Mutations in a nanobody designed against a bacterial nucleotidyltransferase domain-containing protein

Target sequence: MAKKAGQARMAGISAADRQIARELRRRLAQGVKIEDFRVFGSRVRGEATPESDLDVYLVVTELTPALRRWIDEVAWEVGFDGDLVISTLVTTRRGLEKGPFGAQPVVQTIEREGIPL

Starting nanobody, numbered sequentially like the target: QVQLVESGGGLVQAGGSLRLSCAASGRTSSLFVMGWFRQAPGKEREIVGAIFWITGRTYYADSVRGRVTISRDYAQNTVYLQMNSLKPEDTAVYYCAAVDRERYTVSGSRRSFDYWGQGTQVTVSS

Structure prediction before any mutation:
């Protein structure tokens, strides 16, 4: 029992969740230059329910209000197709290095346990 | 609160065209997505397509791609579904639906549509 539960957590996200996340990355790459793309949160920790969000961390080269809106729209489409809610945490390399975004504990957690795709 | 009212349904011959309208009223400033769904007798409700309210970008289901066009009149808070080359299998009750950005900030599923109209019957005769 403990091996099975520990193995599930160490295995990361489900194949279905991974497929949905890879599709999101593929579509987003058509409009932004992606520097880092990771899945994190309860689905990575093996704590998710079917109703849990698919949490995605995204670092892009440039981010404008129009691009942020477009990212939300693509996430909605992919989530709708995959019958789950996709939540995005989006920044730039500069935002990580020079603003309060990079100081957030969640960013350190993502760098430690997020699954790059 | 948003209210959605569909209109434009009716009986049409196969090969014909029909335009449905959905007027939104109430607190429409927070709308993110407006969509059209349909439910044929004995079938599950399915999306036809959607439009992102601010940008006008559209999404279409594969089953209707190329035969329908969704557009909106932002000033009148109205979305349209233009259907062409209608087939008997397009016979269904058509529903307008909307997603409220204030309830959902980034994405949604089929269960995340917040508002629904009453439906309008479209019947395509052979």
């Amino acid at each position: 029992m403990a091996k099975k539960a520990g193995q599930a957590r160490m295995a990361g996200i489900s194949a279905a969740d991974r497929q949905i996340a890879r599709e999101l990355r593929r579509r987003l790459a058509q409009g932004v230059k992606i520097e880092d793309f990771r899945v994190f949160g309860s689905r990575v920790r093996g704590e998710a329910t079917p109703e849990s969000d698919l949490d995605v961390y995204l670092v892009v080269t440039e981010l404008t209000p129009a691009l942020r809106r477009w990212i939300d729209e693509v996430a909605w489409e992919v989530g709708f197709d995959g019958d789950l809610v996709i939540s995005t945490l989006v920044t730039t390399r500069r935002g990580l290095e020079k603003g309060p975004f990079g100081a957030q504990p969640v960013v350190q957690t993502i760098e430690r346990e997020g699954i790059p795709l | 609160q948003v209210q959605l009212v569909e209109s434009g349904g009716g009986l049409v011959q196969a090969g014909g065209s029909l335009r449905l309208s959905c007027a939104a009223s109430g607190r429409t400033s927070s709308l993110f997505v407006m969509g059209w769904f349909r439910q044929a007798p004995g079938k599950e409700r399915e999306i036809v397509g959607a439009i992102f309210w601010i940008t006008g970008r559209t999404y279409y289901a594969d089953s209707v791609r190329g035969r329908v066009t969704i557009s909106r009149d932002y000033a009148q808070n109205t979305v349209y579904l233009q259907m062409n080359s209608l087939k008997p299998e397009d016979t269904a009750v058509y529903y307008c639906a909307a997603v409220d950005r204030e309830r959902y900030t980034v994405s949604g599923s089929r269960r995340s549509f917040d508002y629904w109209g009453q439906g309008t019957q479209v019947t395509v005769s052979s």

All structures and effects reported here were computed, not measured.

The first variant placed serine instead of Val106 in the binder's CDR3, where valine made no steady target contact. With this mutation introduced, predicted affinity held steady, and the starting design remained the current lead. Serine made no steady contact either, which probably explained the indifference.

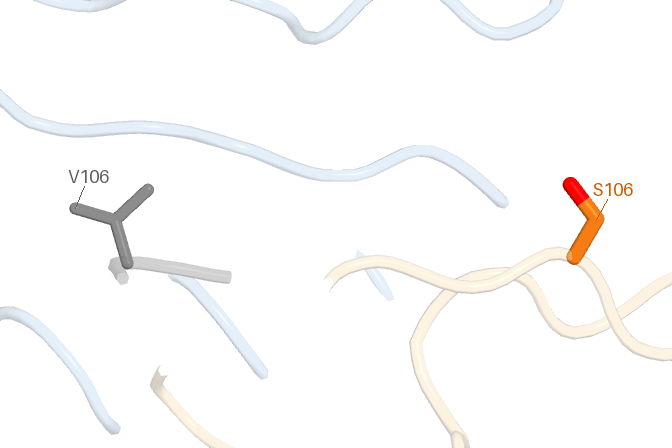
Serine in place of Val106, with the old binder laid onto the new pose, the old side chain gray, the new one orange, and no target residue (blue in the close-ups) near enough to draw. Dashes in these pictures mark polar contacts in a single prediction; the text counts only contacts that most of the models share.

Threonine was tested in place of Phe52, a CDR2 residue that packed against the target's helical Glu73, Trp76 and Glu77. The variant performed far worse than the current lead in the prediction and was dropped. No reliable pose emerged; threonine was probably too small to cover the same surface.

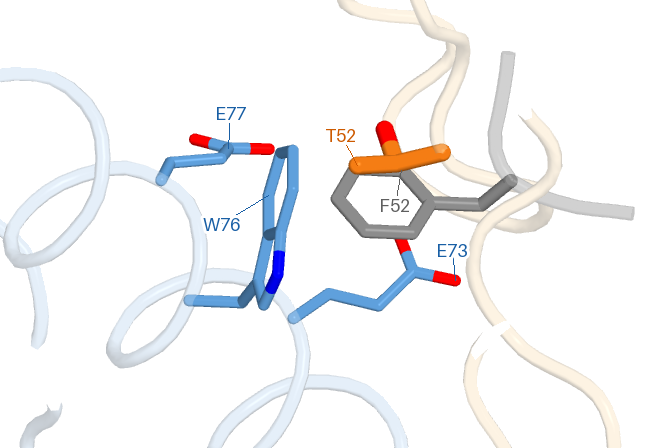
Threonine in place of Phe52, with target Glu73, Trp76 and Glu77.

Methionine in place of Phe52 put a flexible, nonpolar chain at the same site. Carrying it, the binder was severely impaired in predicted binding, and phenylalanine stayed. The pose was again uncertain, suggesting that the flat ring mattered beyond its hydrophobicity.

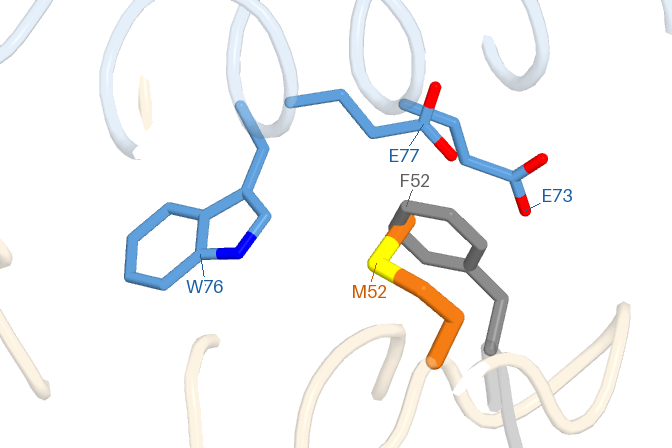
Methionine in place of Phe52, with target Glu73, Trp76 and Glu77.

In CDR1, serine was tried in place of Phe32, which lay against target Asp72, Glu73 and Trp76. This variant was predicted to be a much weaker binder than the current lead and was discarded. It could not be placed with confidence, presumably because a small polar group could not replace the ring's packing.

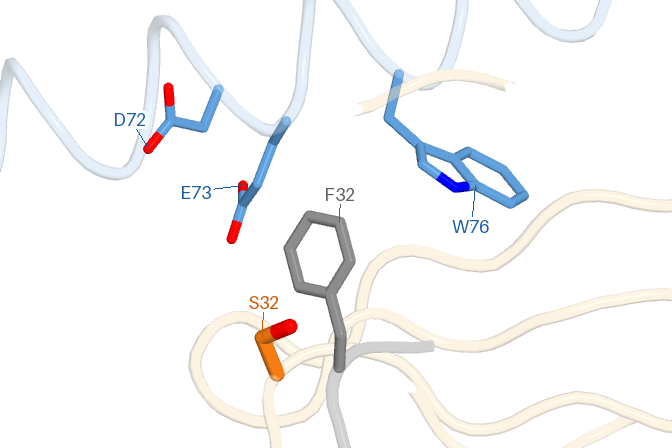
Serine in place of Phe32, with target Asp72, Glu73 and Trp76.

Glutamate was introduced in place of Val99, a CDR3 residue that only grazed target Trp76. With it in place, the binder outperformed the current lead in the model and succeeded it. Glu99 formed a hydrogen bond to Trp76, whose indole NH is a natural partner for a carboxylate. Binder Ala50 and Tyr59 also gained packing against Trp76, and Arg57 against target Glu73, so the benefit may have included a closer fit overall.

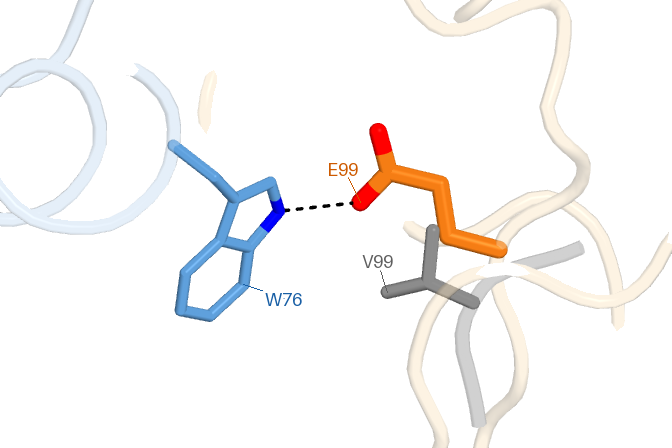
Glutamate in place of Val99, with target Trp76.

The next variant had serine in place of CDR2 Thr55, which both hydrogen-bonded to and packed against target Glu73. Engineered into the current lead, the mutation tightened predicted binding and was kept. Serine preserved the hydrogen bond without the packing, and binder Phe37 lost contact with target Phe80. These losses did not explain the gain, though a smaller side chain may have fitted more easily.

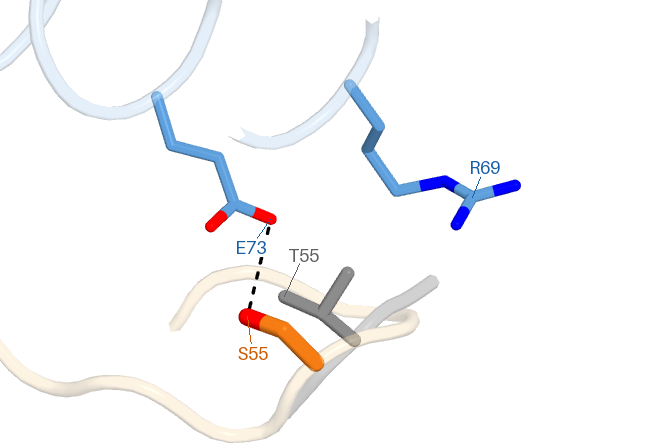
Serine in place of Thr55, with target Arg69 and Glu73.

Glycine was tested in place of CDR3 Arg110, which rested on Val85 in a target strand. Computed affinity was essentially unchanged, and the mutation was not adopted. Glycine scarcely reached Val85, implying that the arginine's contact had contributed little.

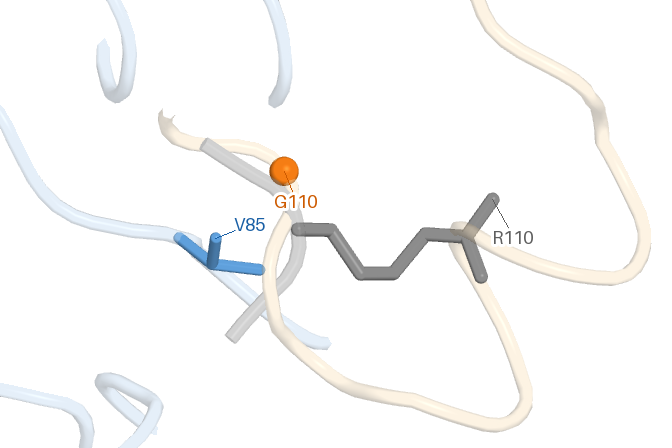
Glycine in place of Arg110, with target Val85.

Phenylalanine was then put in place of Ser55, the hydrogen-bond partner of target Glu73. Against the target, this variant was predicted to perform much worse than the current lead, so serine stayed. No dependable pose was found. The ring lacked a hydroxyl for Glu73 and was probably too bulky beside the helix.

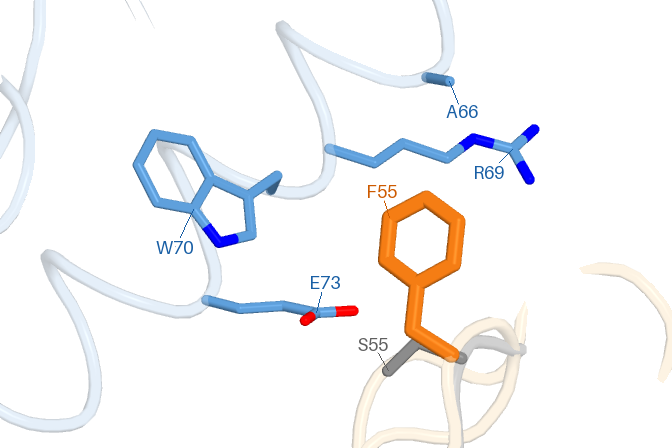
Phenylalanine in place of Ser55, with target Ala66, Arg69, Trp70 and Glu73.

One variant combined two CDR3 mutations, tyrosine in place of Arg101 and proline in place of Gly108. Arg101 had formed a salt bridge with target Asp72 in the starting design but had no steady contact in the current lead, while Gly108 just brushed target Asp53. Carrying both mutations, the binder was improved in predicted binding and became the current lead.

The pose shifted. Tyr101 packed against target Arg69 and Asp72 and hydrogen-bonded to Asp72, while Pro108 settled on target Val85. Binder Leu31 gained a backbone hydrogen bond to Arg69, and binder Tyr104 packed against Asp72 and hydrogen-bonded to its backbone. Tyrosine's combination of ring and hydroxyl may have suited this charged patch, and proline may have stiffened the loop, but their contributions could not be separated.

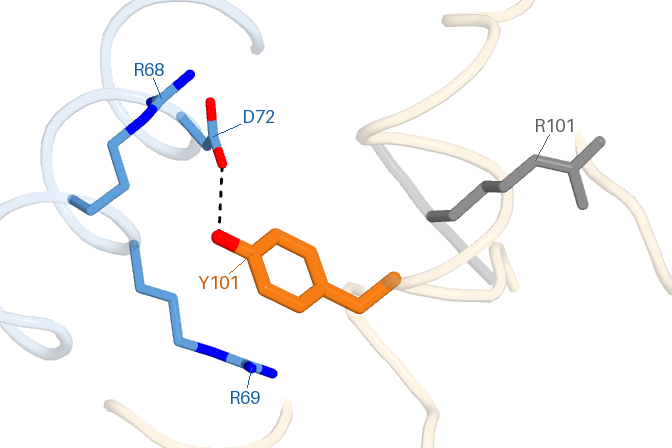
Tyrosine in place of Arg101, with target Arg68, Arg69 and Asp72.

Isoleucine in place of CDR1 Val33, which packed against target Trp76, was paired with tryptophan in place of Tyr101, which engaged target Arg69 and Asp72. Set against the current lead, the variant was a far weaker binder in the model and was rejected. Ile33 still met Trp76, whereas Trp101 kept Arg69 but lost Asp72. Binder Arg111 gained packing against target Phe80, but the bond from Leu31 to Arg69 disappeared, as did the packing of binder Ala50 and Arg57 against target Trp76 and Trp70, respectively. The missing hydroxyl, added bulk at either site, or both could have been responsible.

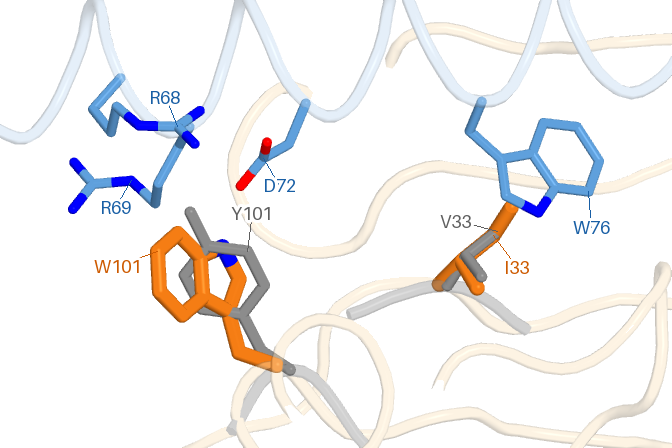
Tryptophan in place of Tyr101 and isoleucine in place of Val33, with target Arg68, Arg69, Asp72 and Trp76.

Another pair was glutamate in place of CDR2 Ala50, which sat against target Trp76, and arginine in place of Tyr101, the partner of target Arg69 and Asp72. With these in place, the binder was predicted to underperform the current lead by a wide margin, and neither was kept. The pose could not be trusted. Earlier designs had docked with Arg101, which cast suspicion on a larger, charged residue crowding Trp76 from position 50, although neither mutation was tested alone.

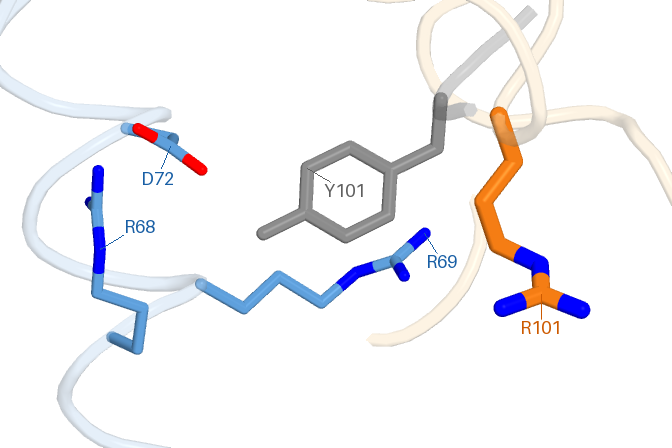
Arginine in place of Tyr101, with the variant laid onto the earlier design's pose beside target Arg68, Arg69 and Asp72.

Arginine in place of Ser55 offered a positive charge where the hydroxyl had bonded to target Glu73. The mutation greatly loosened predicted binding and was dropped. Arg55 formed a salt bridge with Glu73 and packed against it and target Trp70, but binder Arg57 lost its own contact with Trp70. As with phenylalanine, size was the likely problem, even with a complementary charge.

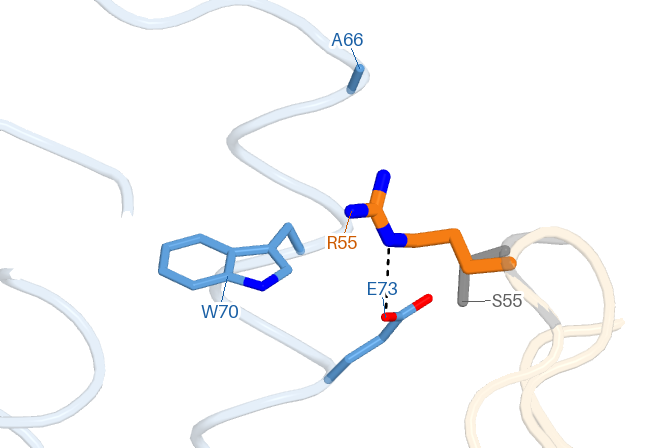
Arginine in place of Ser55, with target Ala66, Trp70 and Glu73.

Glycine was tried in place of CDR3 Ser107, which had no steady target contact. With it introduced, predicted affinity fell, and serine was retained. Glycine made no steady contact either, but neighboring Pro108 lost target Val85, and Leu31 lost its bond to target Arg69. A more flexible loop may have weakened these contacts indirectly.

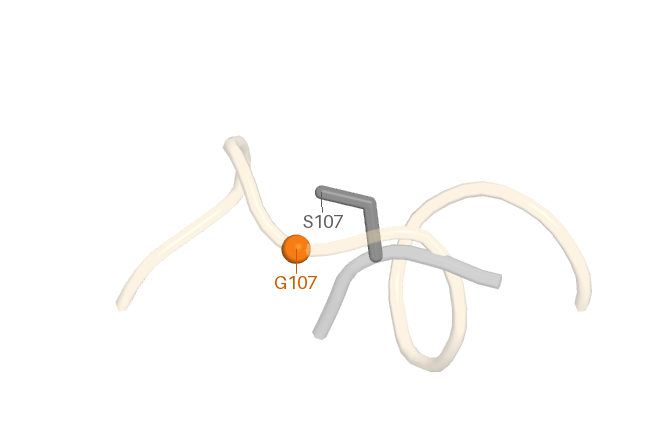
Glycine in place of Ser107, with no target residue near enough to draw.

Phenylalanine was introduced in place of CDR1 Leu31, which reached target Arg69 through a backbone hydrogen bond. The variant performed on par with the current lead in the prediction and did not replace it. The bond persisted, consistent with a contact that depended little on the side chain.

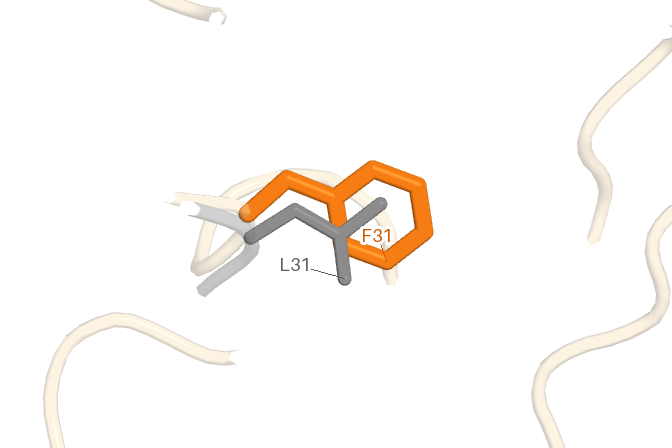
Phenylalanine in place of Leu31, with no target residue near enough to draw.

Arginine was tested in place of Phe52, whose ring still lay against target Glu73, Trp76 and Glu77. Carrying it, the binder was heavily impaired in predicted binding, and the mutation was discarded. No credible pose was obtained. Despite the nearby glutamates, a positive charge apparently replaced the ring no better than threonine or methionine had.

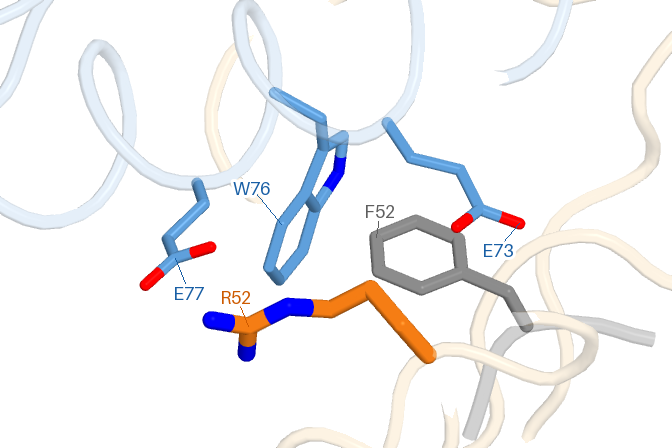
Arginine in place of Phe52, with target Glu73, Trp76 and Glu77.

The best design overall carried serine in place of Thr55, glutamate in place of Val99, tyrosine in place of Arg101 and proline in place of Gly108. It was predicted to bind far better than the starting design, with a confidently modelled interface.

Final sequence: QVQLVESGGGLVQAGGSLRLSCAASGRTSSLFVMGWFRQAPGKEREIVGAIFWISGRTYYADSVRGRVTISRDYAQNTVYLQMNSLKPEDTAVYYCAAEDYERYTVSPSRRSFDYWGQGTQVTVSS

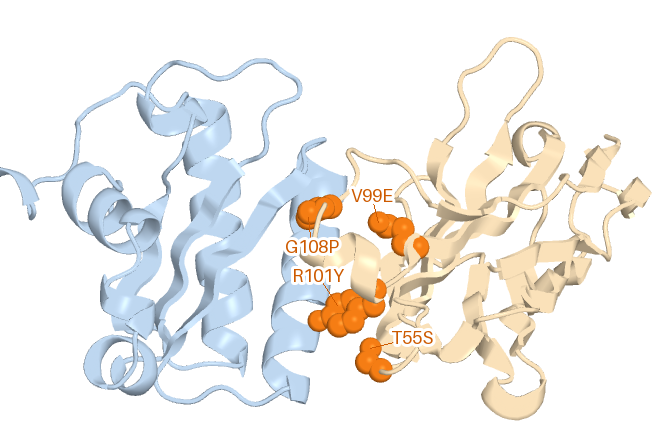
The final complex, with the target pale blue, the binder pale orange and the side chains that differ from the start as orange spheres.

The predictions favored a binder that covered the target helix around Trp76 with aromatic rings and added well-placed hydrogen bonds. Binder Phe32 and Phe52 tolerated none of the replacements tried. Val33 and Ala50 supplied compact nonpolar packing against Trp76, while Ile47, Tyr59 and Phe113 covered target Phe80. Arg57, never mutated, formed salt bridges with target Glu73 and Glu77. The preferred polar groups were a carboxylate at binder position 99 for Trp76 and a small hydroxyl side chain at 55 for Glu73. Tyr101 against target Arg69 and Asp72 was favored together with Pro108 against target Val85.

The predictions argued against removing either ring at binder positions 32 and 52, adding bulk at 55 or placing glycine at 107. They also disfavored, as pairs only, Ile33 with Trp101 and Glu50 with Arg101. Binder positions 31, 106 and 110 accepted the substitutions tried without a predicted gain.